The target was a DUF6984 domain-containing protein from Alistipes.

Target sequence: MLDEYKKNIRKPNPEELRLIKFLVQKASLNMSEGWERSLTVSCLNDGGMGSMKLYMSLPPKEIISTIFVSECSFKDSDGIDVLASLYLDQDHEICEVDIWKADFSPLIRISSDISL

Starting antibody Fv, with heavy (HC) and light (LC) chains each numbered sequentially: VH: EVQLVESGGGLVQPGGSLRLSCAASGFIFSRNFMNWVRQAPGKGLEWVGEITIEILSHTTHYAESVKGRFTISRDDSKNSLYLQMNSLKTEDTAVYYCARLRDYGYSDLYHGSYGNPWGQGTTVTVSS VL: DIVMTQTPLSLSVTPGQPASISCKSSQSLLNGGGFTRLNWVLQKPGQSPQRLIYEVSNRDSGVPDRFSGSGSGTDFTLKISRVEAEDVGVYYCMQDTGNITFGQGTKLEIK

In silico complex, binder last:
Amino acid sequence: MLDEYKKNIRKPNPEELRLIKFLVQKASLNMSEGWERSLTVSCLNDGGMGSMKLYMSLPPKEIISTIFVSECSFKDSDGIDVLASLYLDQDHEICEVDIWKADFSPLIRISSDISL
Amino acid sequence: EVQLVESGGGLVQPGGSLRLSCAASGFIFSRNFMNWVRQAPGKGLEWVGEITIEILSHTTHYAESVKGRFTISRDDSKNSLYLQMNSLKTEDTAVYYCARLRDYGYSDLYHGSYGNPWGQGTTVTVSS
Amino acid sequence: DIVMTQTPLSLSVTPGQPASISCKSSQSLLNGGGFTRLNWVLQKPGQSPQRLIYEVSNRDSGVPDRFSGSGSGTDFTLKISRVEAEDVGVYYCMQDTGNITFGQGTKLEIK
């Protein structure tokens, strides 16, 4: 209970939103009109690679199960390959983007040149 | 059930070639880096190489002892991993395993690591 | 490549007694994300290898709690609190920070 309030829930920045929209479109998800306006995120403790929880409504619900639906890749500014993966929760709502950088170093930026 | 099954081992003369196959099931093969590891008779484990996934252009990496002679490839539509071995030497005699060895980031820790499955191995003997 | 050095290379243990295996790496296994990429693998007689421990101390599913891993930086230890007959085999430390490398192996036998 007390630990839940410590999350830094916020609006996604423009780079994060672009990535999330790309993954949603690639998954062919049926999203309500204007869904982006309801979207908030919080960073996961992954060593600065940029993984985040996604929230379509607040307060956050308990996540019981997840399913992978799409992924993409890009090169970070240092040339290292990065994979981003989108997950849905038990209610089929977007709930997480996992970001893996191949050398596990912190993500510098989300590239505008995303590979399918 | 997660399974990896190697095949294609046999007896070959020095300088010859051989192609090993590994059939995978029970996990999403196309999302996983795959590895070959070998074990010479009475010896320890030696990593041979790794192949990445399609979105990363199937990049490969090799141990120095095999670089230039061995080639790893995969066919995701057949859930299959391959090892092409050329210019074989007697010191290549070993049991060859395919394996999923590399856990990656947050996703592997929390969303679908299938452990590190290993196959049962296939024996390659290089002798005159 | 990172050199992994195990000691001892052979260990003979009375059932019920503890066992300890050391692994030293030629450089730190801590990656840029704060993960220490050290694993332990067991090959039982006549079987293929299987992982026991990942990221220093995490047991894989089905691994008994008598197995524990510890360490940091370049120095790592696998402990078996009470050795059983089924624990015989060769234990390898393995690192996966980049190209994968194994220790030489430690053969565990029952006295």

All structures and changes in binding described here were predicted, and none was measured.

The first step changed HC leucine 56 to asparagine and HC aspartate 103 to asparagine, and predicted binding was weaker. Leu56, in CDR-H2, had rested against the target's Asp81 and Leu83, while Asp103, in CDR-H3, only grazed target Phe104. The variant could not be placed reliably. Losing the leucine's nonpolar contact was a plausible cause, but the edits were not separated. The starting design remained the template.

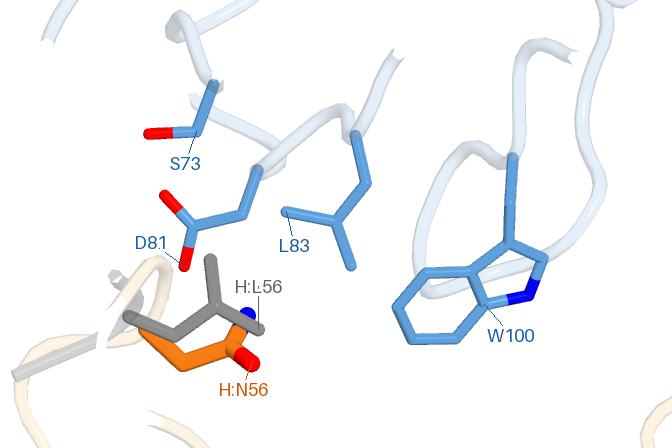
HC leucine 56 to asparagine, laid onto the earlier pose, with the old side chain gray, the new one orange and target Ser73, Asp81, Leu83 and Trp100 blue. Each close-up shows one of several predicted models, with close polar atoms joined by dashes; the description keeps to bonds found in a majority of the models.

With HC isoleucine 55 changed to leucine, the modelled interface improved. Both isomers touched the target's Glu71, Cys72, Leu83 and Leu116, but packing against target Ser73 gave way to a backbone hydrogen bond, and HC Ile53 reached target Leu83. Moving the branch away from the backbone may have let the loop settle better. This variant became the template.

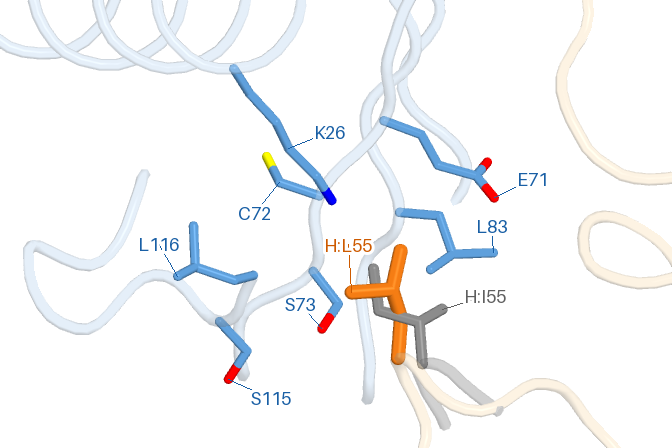
HC isoleucine 55 to leucine, beside target Glu71, Cys72, Ser73, Leu83 and Leu116.

Changing HC leucine 109 to phenylalanine left predicted binding about the same. The leucine, in CDR-H3, had no consistent partner, whereas the ring met the target's Ile63 and Thr66, and HC Tyr110 met target Tyr87. The added contacts brought no evident benefit, and the edit was dropped.

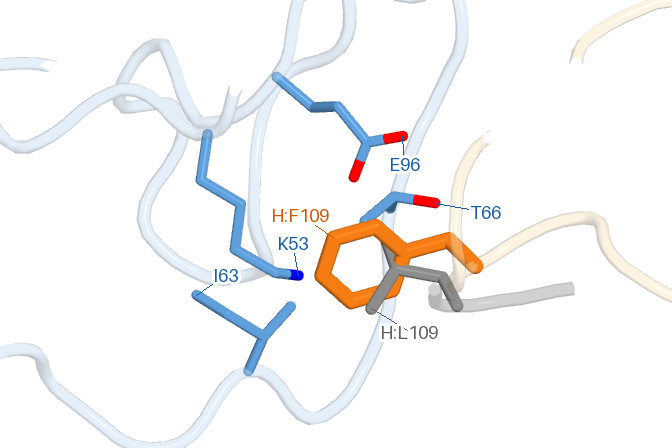
HC leucine 109 to phenylalanine, near target Ile63, Thr66 and Glu96.

The next step, HC serine 107 to aspartate, had a strongly negative predicted effect. The serine had formed a hydrogen bond with target Glu96, and target Asp98 lay nearby. A carboxylate here was probably repelled by both acids, and no dependable binding mode emerged. Serine stayed.

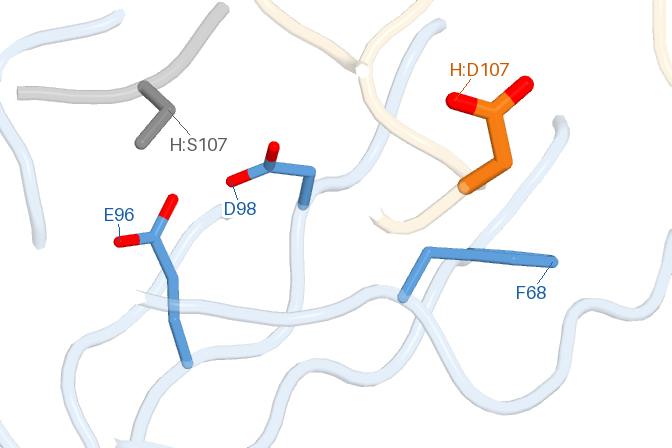
HC serine 107 to aspartate, laid onto the earlier pose, with target Phe68, Glu96 and Asp98.

HC leucine 56 to glycine was expected to hurt severely. The edit removed the side chain that had covered the target's Asp81 and Leu83, and the antibody's placement became uncertain. Glycine may also have loosened the loop, but together with the asparagine variant, the result suggested a need for nonpolar bulk. The template kept leucine.

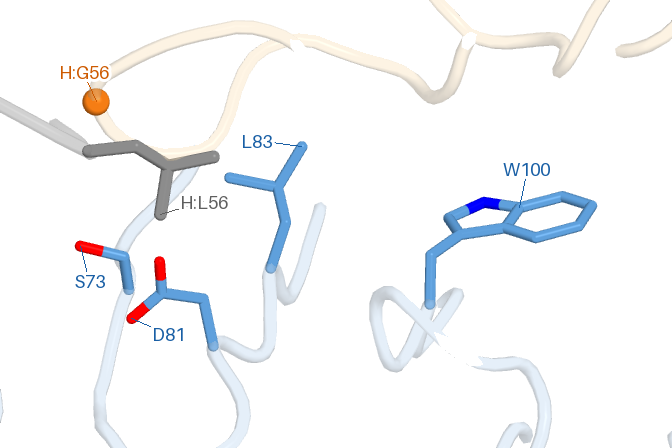
HC leucine 56 to glycine, facing target Asp81 and Leu83.

When LC glycine 33 was changed to threonine, the predicted effect was neutral. The glycine, in CDR-L1, had shared a backbone-to-backbone hydrogen bond with target Phe104. Threonine also bonded to that backbone and touched the target's Gly47, Phe104, Ser105 and Pro106, while LC Asn31 gained a hydrogen bond to the backbone of target Asp103. Why these additions gave no advantage was unclear, and glycine was retained.

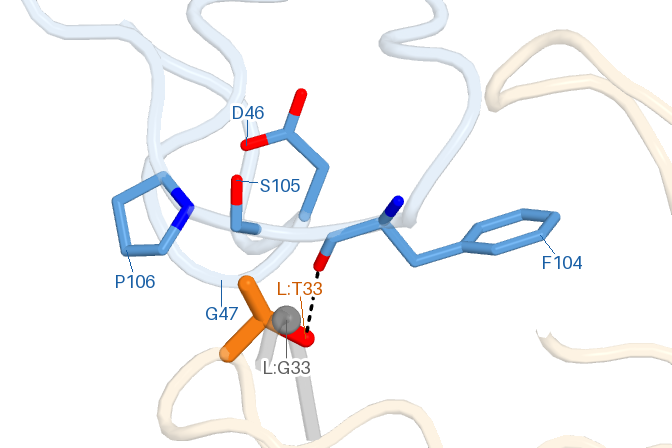
LC glycine 33 to threonine, with target Gly47, Phe104, Ser105 and Pro106.

One step combined HC phenylalanine 33 to valine with LC phenylalanine 35 to lysine, and the modelled interface deteriorated sharply. The HC ring had leaned on target Trp100, and the LC ring on the target's Asp46, Met49 and Phe104. Without them, no convincing complex was obtained. Either loss of aromatic surface could have been responsible, and neither edit was kept.

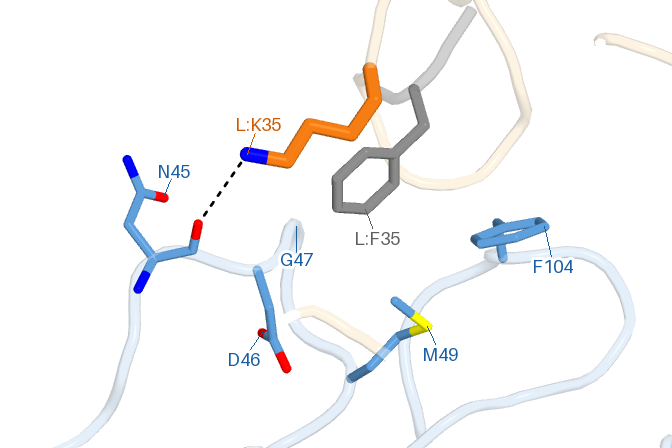
LC phenylalanine 35 to lysine, near target Asp46, Met49 and Phe104.

LC arginine 37 to aspartate made predicted binding far weaker. The arginine had lain against target Phe104, while the variant had no well-defined position on the target. A short, anionic side chain was probably a poor partner for an aromatic ring on an acid-rich surface. The edit was discarded.

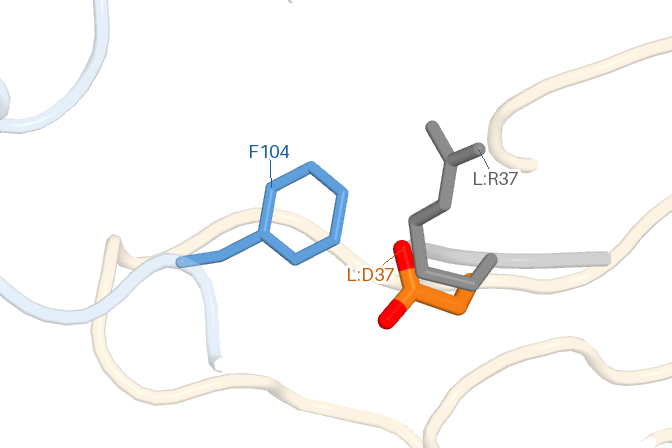
LC arginine 37 to aspartate, beside target Phe104.

At the same position, LC arginine 37 to tryptophan was also expected to hurt, though less severely. The indole still touched target Phe104, so a lost contact did not explain the result. It may have been too bulky or rigid to fit comfortably. Arginine stayed in the template.

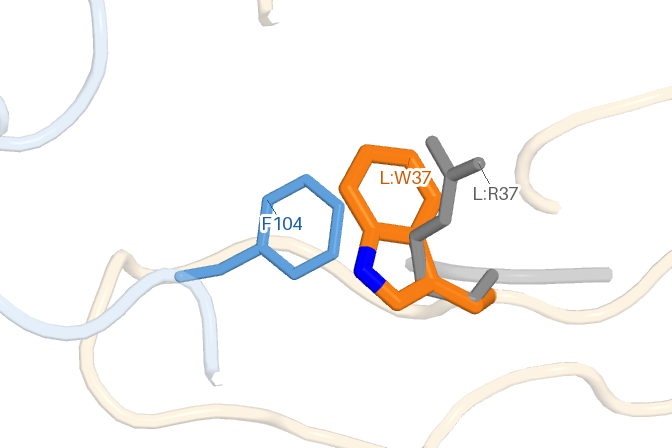
LC arginine 37 to tryptophan, beside target Phe104.

Changing HC tyrosine 104 to isoleucine gave stronger predicted binding. The tyrosine had spanned the target's Leu83 and Trp100, and isoleucine kept only the latter. However, HC Asp103 gained a backbone hydrogen bond to target Trp100, and HC Tyr106 met target Met49, suggesting that a smaller residue let CDR-H3 sit more favorably. The edit was carried forward.

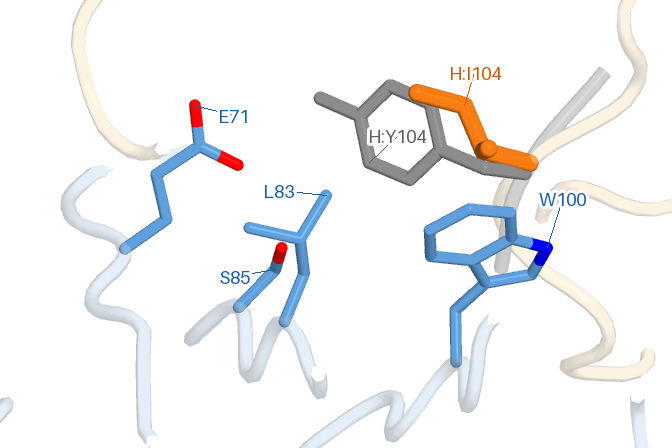
HC tyrosine 104 to isoleucine, with target Glu71, Leu83, Ser85 and Trp100.

HC isoleucine 104 to leucine made no appreciable difference to predicted binding. Leucine preserved the contact with target Trp100, although HC Asp103 lost its backbone hydrogen bond and HC Tyr106 exchanged target Met49 for target Leu44. Either aliphatic isomer apparently suited the indole, and the template was unchanged.

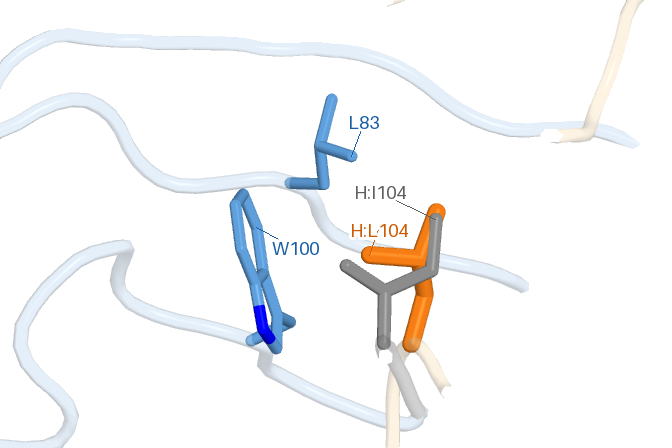
HC isoleucine 104 to leucine, facing target Leu83 and Trp100.

The following step paired HC isoleucine 104 to leucine with HC leucine 109 to alanine, and the predicted effect was positive. In the current template, Leu109 touched the target's Thr66 and Glu96. Alanine kept both, added target Tyr87 and made a backbone hydrogen bond to Glu96, against which HC Ser107 now also packed. HC Leu104 again met target Trp100, with the HC Asp103 hydrogen bond lost. Since Leu104 alone had been neutral, the gain pointed to alanine, at least in this pairing, perhaps because it let the backbone approach the target. Both edits entered the template.

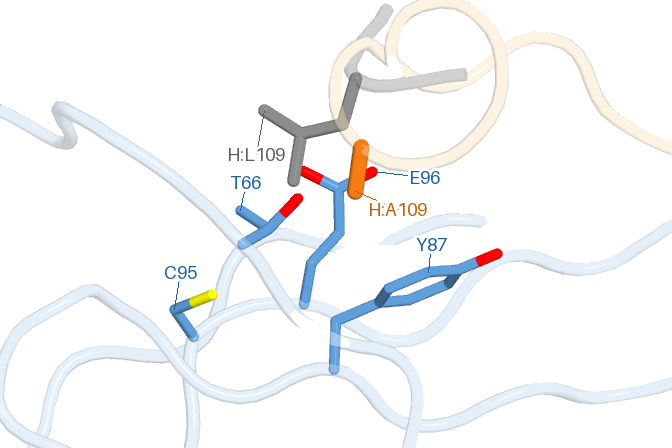
HC leucine 109 to alanine, near target Thr66, Tyr87 and Glu96.

With HC glycine 105 changed to valine, the modelled interface deteriorated. Glycine had only brushed the target's Asp98 and Trp100, and valine made similarly faint contact with its Tyr87 and Asp98, while HC Ala109 lost target Thr66. A branched residue may have distorted the loop, and it was not adopted.

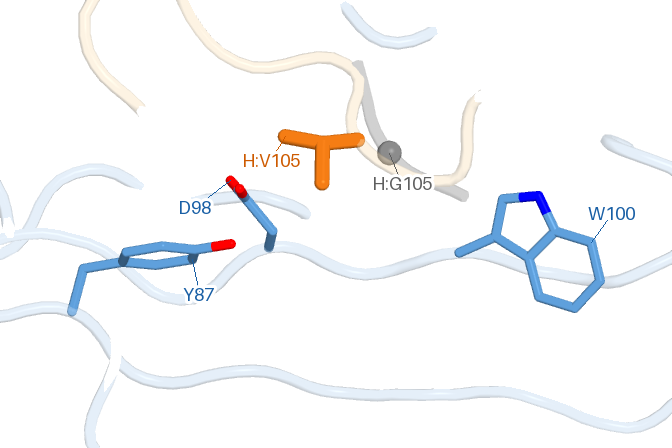
HC glycine 105 to valine, with target Tyr87, Asp98 and Trp100.

A variant combining HC leucine 104 to tryptophan and HC tyrosine 106 to leucine was expected to be a much weaker binder. The new tryptophan reached target Leu83 as well as target Trp100. Leu106 retained the tyrosine's contacts with the target's Met49 and Phe104 but lost its backbone hydrogen bond to target Asp98. Crowding by the large ring would fit the earlier preference for isoleucine over tyrosine, although neither edit was tested alone. Both were set aside.

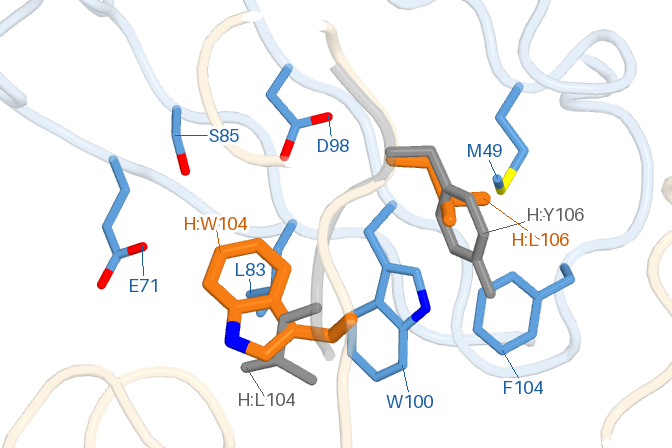
HC leucine 104 to tryptophan and tyrosine 106 to leucine, among target Met49, Leu83, Asp98, Trp100 and Phe104.

For HC isoleucine 28 to leucine, in CDR-H1, the predicted effect was negative. A glancing contact with target Phe68 became fuller, but HC Ser107 no longer packed against target Glu96. The local contacts did not account for the decline, and isoleucine was retained.

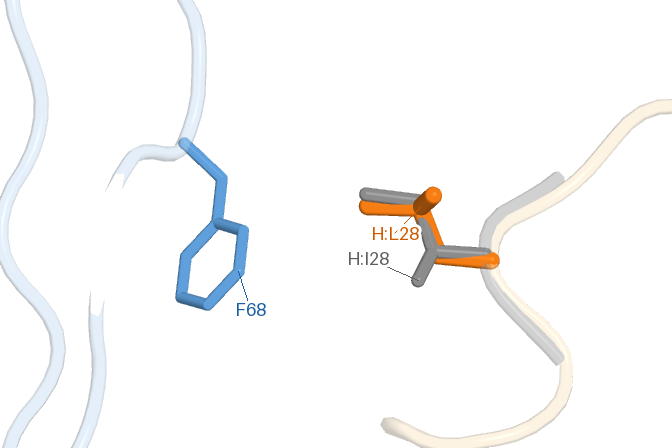
HC isoleucine 28 to leucine, beside target Phe68.

Together, HC tyrosine 106 to alanine and HC serine 113 to leucine left predicted binding essentially unchanged. Alanine kept the backbone hydrogen bond to target Asp98 but gave up the target's Met49 and Phe104. Leu113 reached target Tyr87, where serine had made no lasting contact, and HC Ser107 lost its packing against target Glu96. Gains and losses may have cancelled, and the template stood.

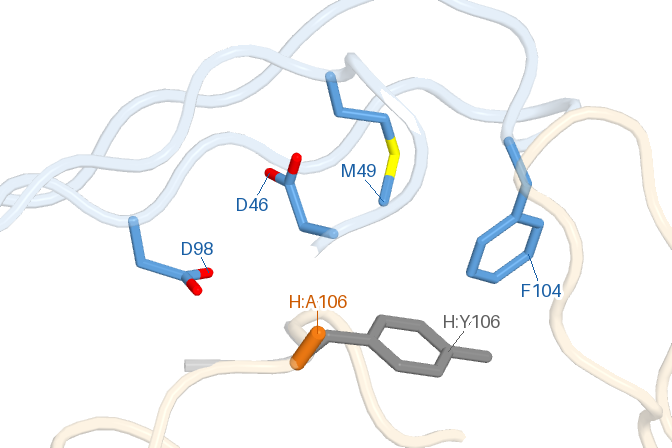
HC tyrosine 106 to alanine, near target Met49, Asp98 and Phe104.

Another step changed LC asparagine 31 to valine and LC arginine 37 to histidine, and the modelled interface improved. Both positions stayed against target Phe104. HC Arg31 gained packing against target Glu71, whereas HC Tyr106 and Ser107 lost their backbone hydrogen bonds to target Asp98, and Ser107 its packing against target Glu96. A nonpolar valine and a compact ring may have complemented the phenylalanine better, but their contributions could not be separated. Both were kept.

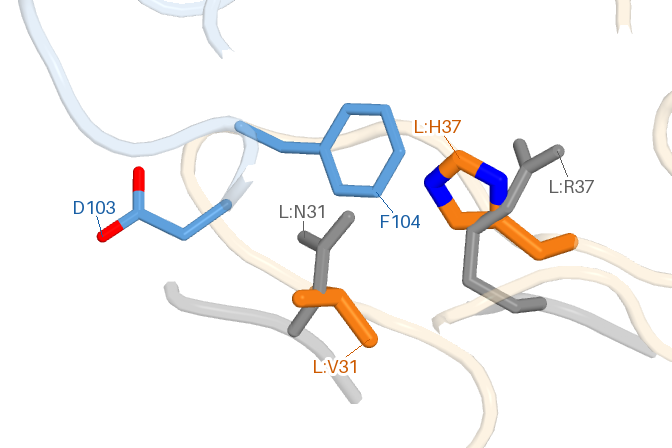
LC asparagine 31 to valine and arginine 37 to histidine, with target Asp103 and Phe104.

This variant was the best overall and was expected to be a far stronger binder than the start. It carried HC Leu55, Leu104 and Ala109 with LC Val31 and His37.

Final sequence: VH: EVQLVESGGGLVQPGGSLRLSCAASGFIFSRNFMNWVRQAPGKGLEWVGEITIELLSHTTHYAESVKGRFTISRDDSKNSLYLQMNSLKTEDTAVYYCARLRDLGYSDAYHGSYGNPWGQGTTVTVSS VL: DIVMTQTPLSLSVTPGQPASISCKSSQSLLVGGGFTHLNWVLQKPGQSPQRLIYEVSNRDSGVPDRFSGSGSGTDFTLKISRVEAEDVGVYYCMQDTGNITFGQGTKLEIK

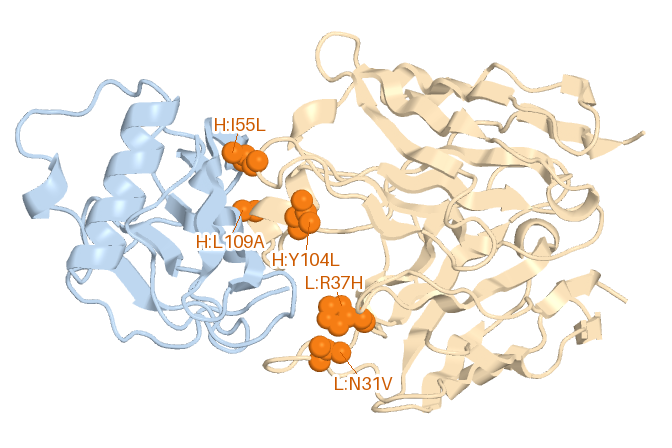
The final complex, with the target pale blue, the antibody pale orange and side chains that differ from the start as orange spheres.

The predictions favored a binder that covered the target's exposed nonpolar residues with side chains of suitable size. HC Ile53, Leu55 and Leu56 gathered around target Leu83, while HC Phe33 and a medium aliphatic residue at HC 104 met target Trp100. LC Val31, LC His37 and HC Tyr106 surrounded target Phe104, with LC Phe35 against target Asp46 and Met49. Polar partners served the acids: HC Arg31 formed a salt bridge with target Glu71, and HC Ser107 hydrogen-bonded to target Glu96 and Asp98. Small residues were preferred at HC 105 and 109, and isoleucine over leucine at HC 28.

The predictions disfavored aspartate at HC 107 or LC 37, tryptophan at LC 37, removal of the HC Leu56 side chain, the joint loss of HC Phe33 and LC Phe35, and the pairing of HC Trp104 with Leu106. Added contact alone was a poor guide to stronger predicted binding, and the favorable steps kept side chains similar in size or made them smaller.